# Side-chain changes in a minibinder against a Puccinia cellulase

The target is a cellulase from Puccinia, possibly one domain of it.

Target sequence: MLLSSYKLFSLLPMTIAFGQGVKALNLFRGPSQQDVKRWAGVNLAGLEFGMQNTGTMNQDPMEPPPISQIQHFRAENVTAFRIPISWQRMQPKIMGPLDPDSLQLLSKYVNSALACKASVIIDLHNYARRDGKVIGEAEDLPASSLVDFWTRIAQKFGEFPEVGFGIMNEPHDVKLDIWIETLQAVVTAIRKAGATNKIILPADNWSHLQTFATSYNAGMSKIHNPDGSCTGLIFEIHQYFDSDGSGTSAGCPVPHTKELQEVVALLAKDDRQAMITEFGGGHNPDCPSVLADFVEEAHKSFPQILGYFLWGAGAFHQDYTLVVTVEKDGEWVDQSNFLAIQKFMDPGPKRNQIGWMH

Starting binder: MAKNFDFENMEYTDEDNIRQTMIFLHFLDDHDPAKIVTEEEYDALFDELADTLQMPKKIFKIPDVRNFLKAIVKMTPEEREKLRKKLRK

Folding the sequences together gives this model.
């Protein structure tokens, strides 16, 4: 009892005692399975800053997300984080080793989230491009380039089932048949590397909800694991509520609950799952209720909608239209769009399942 | 409201101990354990760990905790890999 908060380190003495405690270590690690609990999340933006929708890097510096936001949001019943990254920063040479400093920085956020029993999506935020070239369509950027990157990520992070692989942010203006072949190659390679993690599969058209069914029926639904199953293959949805759906305007005049219901029906028919890995609105009075209604529908649609991730936390400042938390006087002050959806987030598992290391 | 986790009053399980050890091994993958020899070098490593985990630094000054983690740092790469395999299913 005196040492209950330190029991972690008193129960795992040295390798010798560890070997003698084989039956204590026979406590279930169970097969790695998809976590069936909801991924109720936020995006921690900043590691990707400078990335353009052309897959080019501008001159803007990377801004590390404040790591204290992880514990802050976890205490508010957030259960998952999406961490956008830049391909160029992570892997300076195509097919080359991952940059050690960039990898260490990403690992810091992943480890912090895992320590508080949160799930993590690693999001390659490149718009199906690198330096203006479309993956699989440019001769010098073949599908094998993306395969190589994700093989290296899977080798590093694949041992943690709470890590999901966000294969690509918002593919657009791509040849869908080539993109599906690229995604299939990535899935096959990740599974060949031994990783059973969730793989988040984006379609074309910026992963918009309105075109989901078209891309799904055109072949996204056929992507499969080497064993023929679809286990751990999760479709990606992005949805904003401004007039053009781009997330660049403050208002939320366009609800999308009906389109979400139609996608949920399609997923349910085939026993498939999706995640809404970006959604949000600006600082406008109409946004909280529109976001709350959308999240309520997503919440009711579990497990077809496995999770949702509000944009955007991380390194954004008060002047960013979609910022969801700001620092004041050393504390994080959540904004109205986060507060409007927070009530739907699960409180998390009981005490014996909640992170204690924070 | 629950602003921060109460590390001192939480109950820990064997599963939790295994998870935390796996996280520490993963943390060490980004370091060179062979170069960590002096108490000052251990202090710097554990300060970085505390920042990463968002835990009070004082936890890593408790002798049993500190000595357990130092024992893992002092393992060879082969010994750490063997430990990692035992912690997996």
């Amino acid at each position: 009892m005196l040492l209950s908060s330190y029991k972690l380190f008193s129960l795992l003495p040295m390798t010798i005692a560890f070997g003698q405690g084989v039956k204590a270590l026979n406590l279930f690690r169970g097969p790695s399975q998809q976590d069936v609990k909801r991924w109720a999340g936020v995006n921690l933006a900043g590691l990707e800053f400078g990335m353009q929708n052309t897959g080019t890097m501008n001159q803007d510096p990377m801004e590390p997300p404040p790591i204290s936001q992880i514990q802050h949001f976890r205490a508010e019943n957030v259960t998952a984080f999406r961490i956008p990254i830049s391909w160029q920063r992570m892997q300076p040479k195509i097919m080359g080793p991952l940059d050690p400093d960039s990898l260490q920085l990403l690992s810091k956020y992943v480890n912090s989230a895992l320590a508080c029993k949160a799930s993590v999506i690693i999001d390659l935020h490149n718009y199906a491009r690198r330096d203006g070239k479309v993956i699989g369509e440019a001769e010098d950027l073949p599908a094998s380039s993306l395969v190589d990157f994700w093989t290296r990520i899977a080798q590093k992070f694949g041992e943690f089932p709470e890590v999901g692989f966000g294969i690509m942010n918002e593919p657009h203006d791509v040849k869908l048949d080539i993109w599906i072949e690229t995604l299939q190659a990535v899935v096959t390679a990740i599974r060949k590397a031994g990783a059973t993690n969730k793989i988040i599969l984006p379609a074309d058209n910026w992963s918009h909800l309105q075109t989901f069914a078209t891309s799904y029926n055109a072949g996204m639904s056929k992507i499969h694991n080497p064993d023929g199953s679809c286990t751990g293959l999760i479709f990606e949805i992005h949805q904003y509520f401004d007039s053009d759906g781009s997330g660049t305007s403050a208002g939320c005049p366009v609800p999308h609950t009906k389109e979400l219901q139609e996608v949920v029906a399609l997923l349910a028919k085939d026993d498939r799952q999706a995640m809404i890995t970006e959604f949000g609105g600006g600082h406008n009075p109409d946004c909280p209720s529109v976001l709350a209604d959308f999240v309520e529908e997503a919440h009711k649609s579990f497990p077809q909608i496995l999770g949702y991730f509000l944009w955007g936390a991380g390194a954004f400042h008060q002047d960013y239209t979609l910022v969801v938390t700001v620092e004041k006087d050393g504390e994080w002050v959540d904004q109205s769009n986060f507060l409007a959806i927070q009530k739907f987030m699960d409180p998390g598992p009981k005490r014996n399942q909640i992170g204690w290391m924070h | 409201m629950a602003k921060n986790f109460d590390f001192e009053n939480m109950e820990y399980t064997d599963e939790d101990n295994i998870r935390q050890t796996m996280i520490f091994l993963h943390f060490l993958d980004d370091h060179d354990p062979a170069k960590i020899v002096t108490e000052e070098e251990y202090d710097a490593l554990f300060d970085e760990l505390a920042d990463t985990l968002q835990m009070p630094k004082k936890i890593f000054k408790i002798p049993d905790v500190r000595n357990f983690l130092k024992a893992i740092v002092k393992m060879t790469p082969e010994e750490r890999e063997k430990l990692r395999k035992k912690l997996r299913k």

Every structure and binding outcome here comes from prediction, and none from measurement.

## Variant 1: A2->S

Binder A2 sits in the N-terminal loop, with no stable target contact. The A2->S variant is expected to bind on par with the starting design, our first incumbent. Serine finds no partner either, which may explain the tie despite a shifted pose. A2 stays.

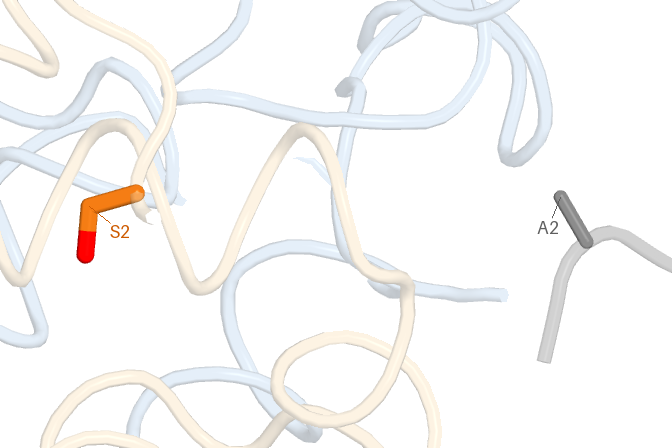
A2->S with the old binder laid onto the new pose, the old side chain gray and the new orange; target residues, otherwise blue, are too distant to draw. Here and below, any dashes link polar atoms that lie close in one sampled model; the text counts only contacts that most of the models share.

## Variant 2: Q20->F

Binder Q20, in helix 1, rests against target W356. Modeling suggests that with Q20->F the binder gains affinity, so this becomes the incumbent. The ring makes no lasting contact that would explain the gain. It may act through the shifted pose, which brings binder F7 against target C116 and binder R19 against target L114, although other contacts are lost.

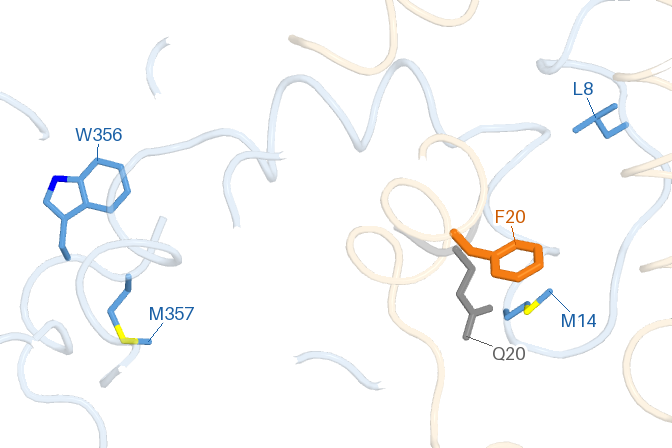
Q20->F with target L8, M14, W356 and M357.

## Variant 3: Q54->E

Binder Q54, in the loop after helix 2, lies against target I67 and Q71 and makes a backbone hydrogen bond with the latter. Q54->E is predicted to make the interaction far weaker than the incumbent's, and is dropped. Glutamate keeps the I67 contact and the hydrogen bond, but binder F5 leaves target R74 and C116, and binder F7 leaves target Q71. A charge may be poorly tolerated here, displacing the aromatic loop.

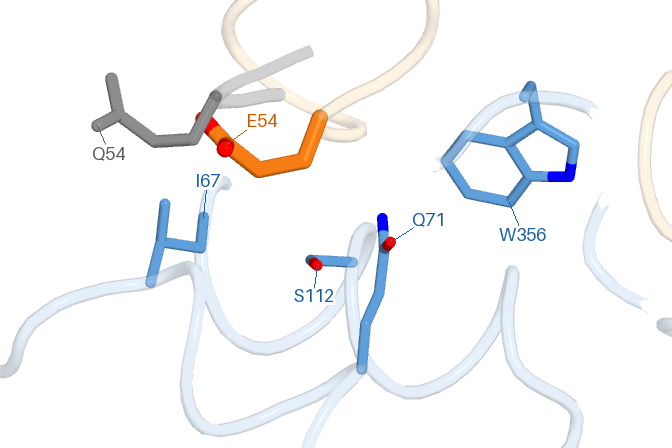
Q54->E with target I67, Q71, S112 and W356.

## Variant 4: Y12->F

Binder loop residue Y12 has no consistent target partner in the incumbent. By prediction, Y12->F probably binds worse, so tyrosine stays. Phenylalanine only grazes target F28, while binder F7 loses target Q71 and binder R19 loses target L114. The contacts do not show why the hydroxyl matters.

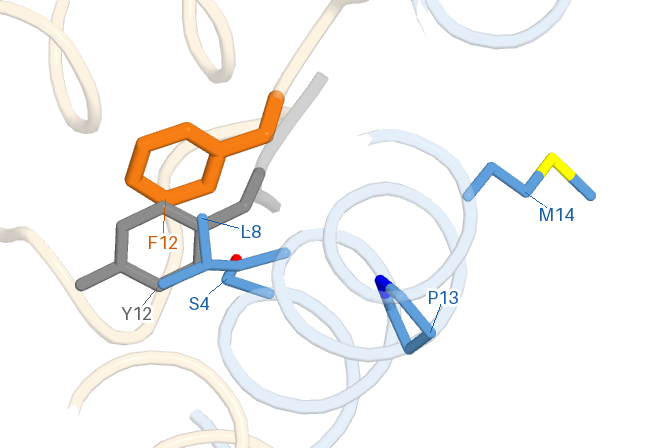
Y12->F with target S4, L8, P13 and M14.

## Variant 5: D30->N

Binder D30, in helix 1, just brushes target Q104 and K156. It would seem that D30->N leaves predicted affinity about where it was, and the incumbent stands. Asparagine settles against target Q104. Since it resembles aspartate in size but is neutral, the charge here appears to matter little.

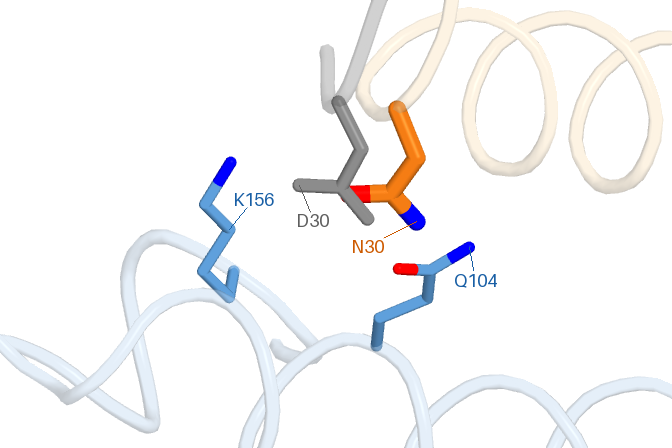
D30->N with target Q104 and K156.

## Variant 6: H26->L

Binder H26, in helix 1, nestles among target S107, K156, F157 and F160 and hydrogen-bonds to target N111. The prediction flags H26->L as a possible affinity loss, and it is set aside. Leucine touches target N111, K156, F157 and F160, but its side chain cannot hydrogen-bond. Hydrophobic contact alone seems insufficient at this partly polar site.

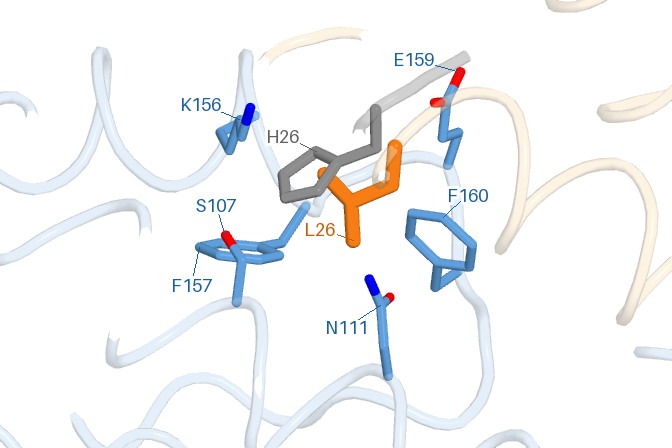
H26->L with target S107, N111, K156, F157, E159 and F160.

## Variant 7: H26->E

This change puts an acid in place of the same histidine, which links target N111 to the aromatic pair F157 and F160. The H26->E variant is expected to bind far more weakly than the incumbent, so H26 remains. Glutamate forms a salt bridge with target K156 but loses S107, N111 and F157. The bridges from binder D29 to target K156 and binder D51 to target K108 also break. One new ion pair apparently cannot repay those losses.

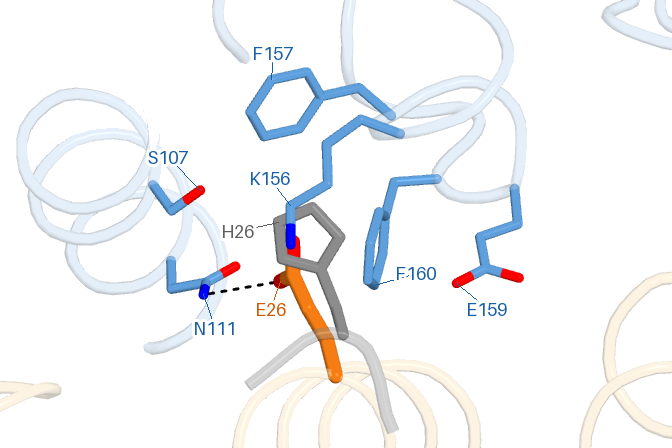
H26->E with target S107, N111, K156, F157, E159 and F160.

## Variant 8: D14->F

Binder D14, early in helix 1, contacts target F28. Modeling suggests that with D14->F the binder roughly retains its affinity, and the change is not kept. The ring meets target L12 instead, while binder F7 loses target A115, so the variant may simply trade contacts.

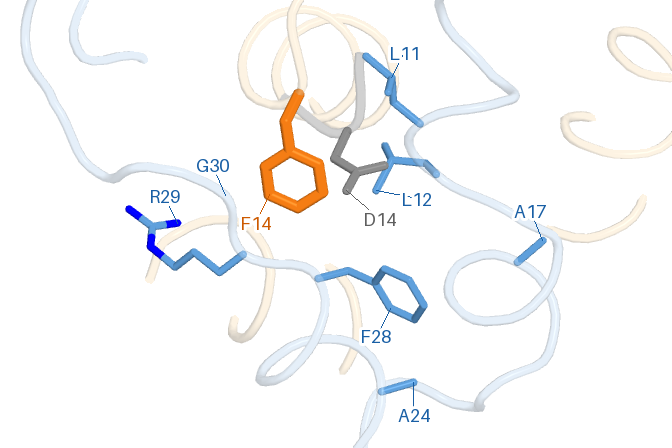
D14->F with target L11, L12, A17, A24, F28, R29 and G30.

## Variant 9: D64->V

Binder D64, in helix 4, leans on target L11. D64->V is predicted to weaken the interaction relative to the incumbent, and is discarded. Although hydrophobic, valine holds no target residue, and the altered pose separates binder H26 from target S107 and binder D29 from target K156. These distant losses may contribute.

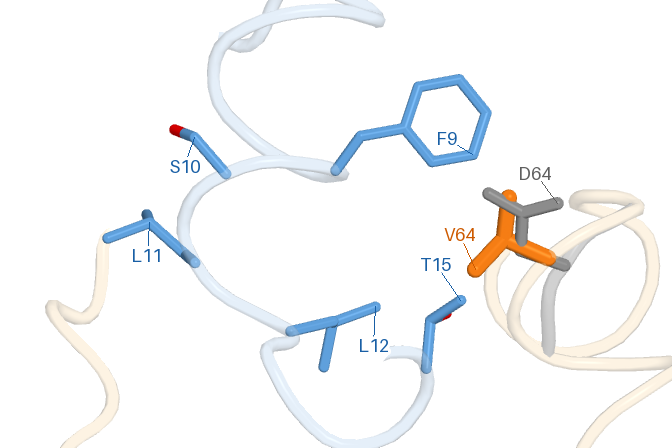
D64->V with target F9, S10, L11, L12 and T15.

## Variant 10: A2->T

In the incumbent, binder A2 makes glancing contact with target E331. As modeled, A2->T probably binds about the same, so alanine stays. Threonine, like serine, has no stable partner, though binder K3 gains a salt bridge with target E76. Position 2 looks peripheral.

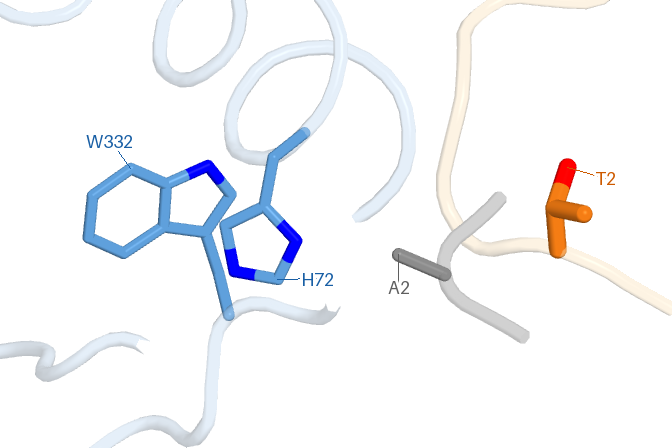
A2->T with target H72 and W332.

## Variant 11: R88->E

Binder R88, in helix 5, lies along target E159 and forms a salt bridge with it. It would seem that R88->E leaves computed affinity lower, so arginine is retained. Glutamate puts a negative charge beside the target's acid, presumably turning attraction into repulsion. Binder D29 also loses its bridge to target K156.

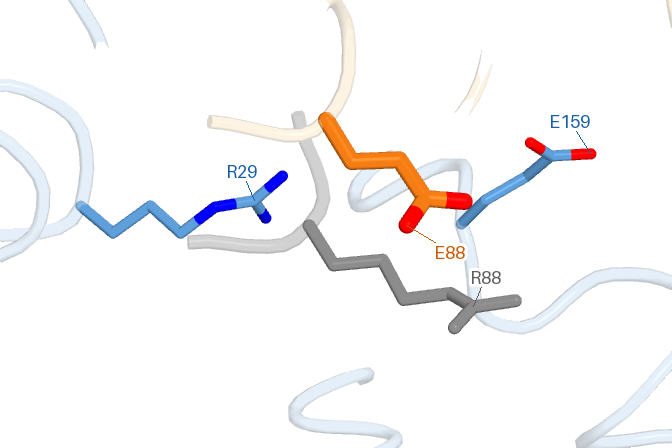
R88->E with target R29 and E159.

## Variant 12: D30->F

Binder D30, only lightly in touch with target Q104 and K156, now becomes aromatic. The prediction flags D30->F as a possible large affinity gain, making it the new incumbent. The ring spreads across target L103, Q104, S107 and K156, although binder R19 loses its salt bridge to target E162. Because neutral asparagine made little difference, the benefit likely comes from covering more surface rather than from removing the charge.

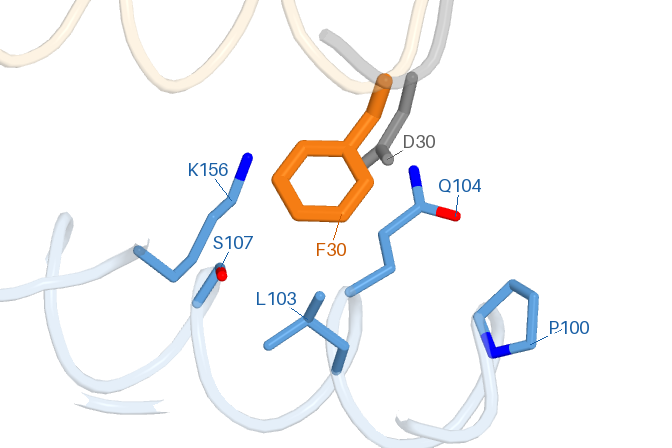
D30->F with target P100, L103, Q104, S107 and K156.

## Variant 13: F68->I

Binder F68, in helix 4, sits against target F9 and I16. The F68->I variant is expected to bind on par with the incumbent, which stands. Isoleucine contacts target M14 instead, suggesting that one hydrophobic contact substitutes for another here.

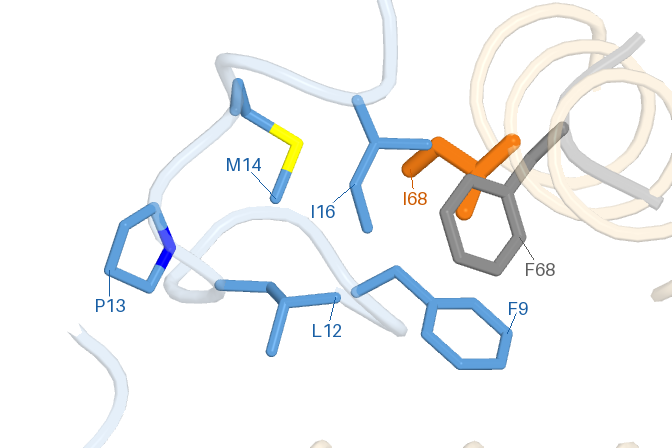
F68->I with target F9, L12, P13, M14 and I16.

## Variant 14: L83->F

Binder L83, in helix 5, touches target I16. Modeling suggests that L83->F leaves the binder with much the same affinity, so leucine stays. The larger ring finds no regular partner, and binder N17 loses its hold on target F9. The contacts do not explain why these losses cost so little.

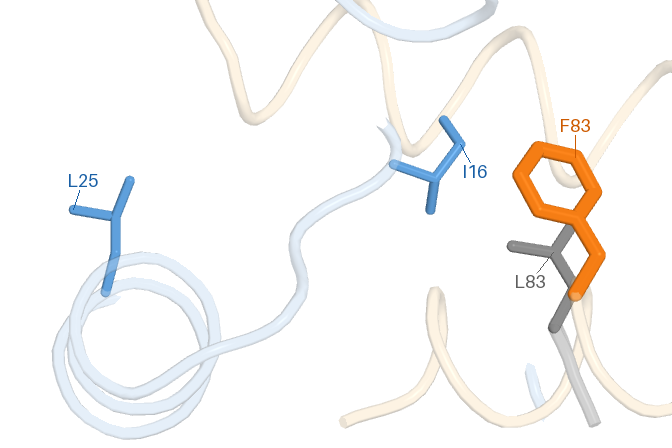
L83->F with target I16 and L25.

## Variant 15: K86->M

Binder K86, also in helix 5, skims target V22 and N26. K86->M is predicted to make the interaction neither stronger nor weaker, and is not carried forward. Methionine rests on target V22, a compatible nonpolar pairing that is perhaps too small to matter.

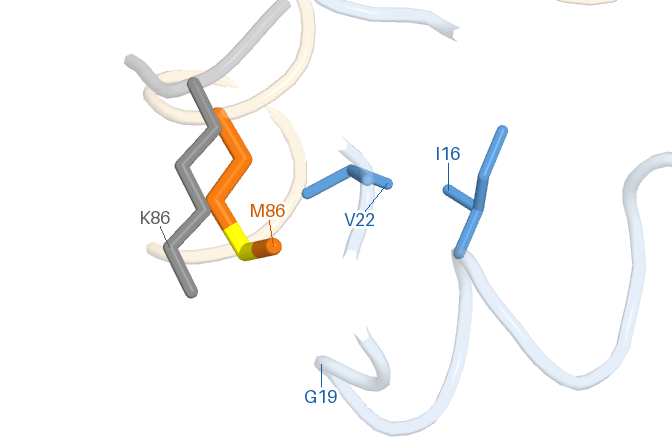
K86->M with target I16, G19 and V22.

## Variant 16: T52->W

Binder T52, in helix 2, contacts target K108. By prediction, T52->W probably binds better than the incumbent, and it takes over. Tryptophan stretches along target Q104, S107, K108 and N111 and hydrogen-bonds to N111. Binder H26 switches its hydrogen bonding from that residue to target S107 and E159, while binder F30 loses target K156. The indole's broad face and polar NH plausibly suit this polar stretch of helix.

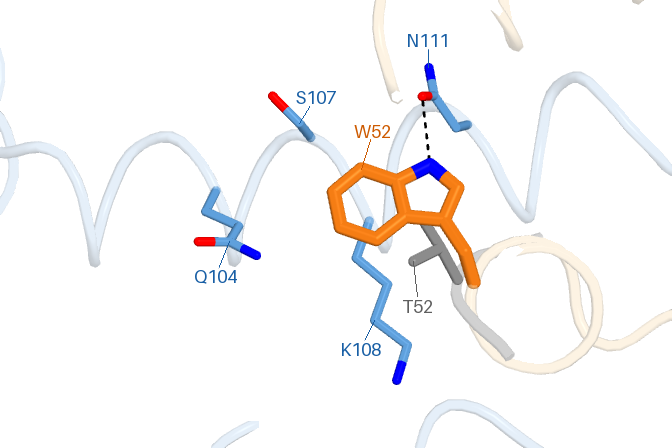
T52->W with target Q104, S107, K108 and N111.

## What the target wants from a binder

The best design carries Q20->F, D30->F and T52->W, and is predicted to bind far better than the starting design.

Final binder: MAKNFDFENMEYTDEDNIRFTMIFLHFLDFHDPAKIVTEEEYDALFDELADWLQMPKKIFKIPDVRNFLKAIVKMTPEEREKLRKKLRK

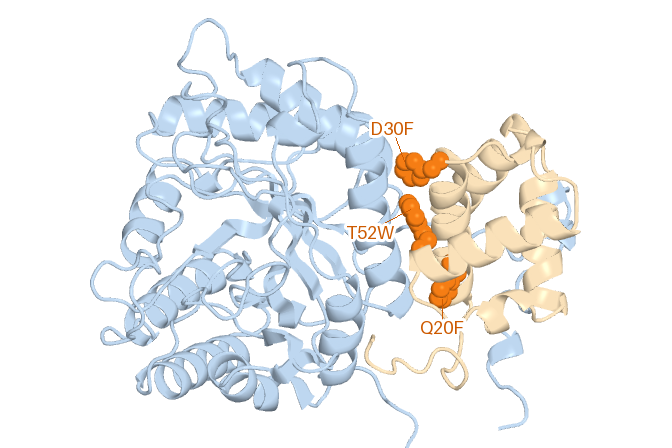
The final complex, with the target pale blue, the binder pale orange, and the side chains from Q20->F, D30->F and T52->W as orange spheres.

The predictions favor large aromatic side chains at binder positions 30 and 52, covering the target helix from L103 to N111. They also favor phenylalanine at position 20, which initially lacks a partner but meets target L8, F9 and A115 in the final complex. Binder F5, F7, I23 and L53 add nonpolar contact around target A115 and C116, though no variant tests them.

Among the residues tried, binder position 26 does best with histidine, which offers both a ring and hydrogen bonding. Position 54 does better with neutral glutamine, and position 88 with arginine beside target E159. The predictions argue against glutamate at any of these three positions, and against H26->L, Y12->F and D64->V. The changes tried at binder positions 2, 14, 68, 83 and 86 make little difference, so added hydrophobicity is not favored everywhere: its largest predicted benefit comes where a ring turns a glancing contact into a broad one.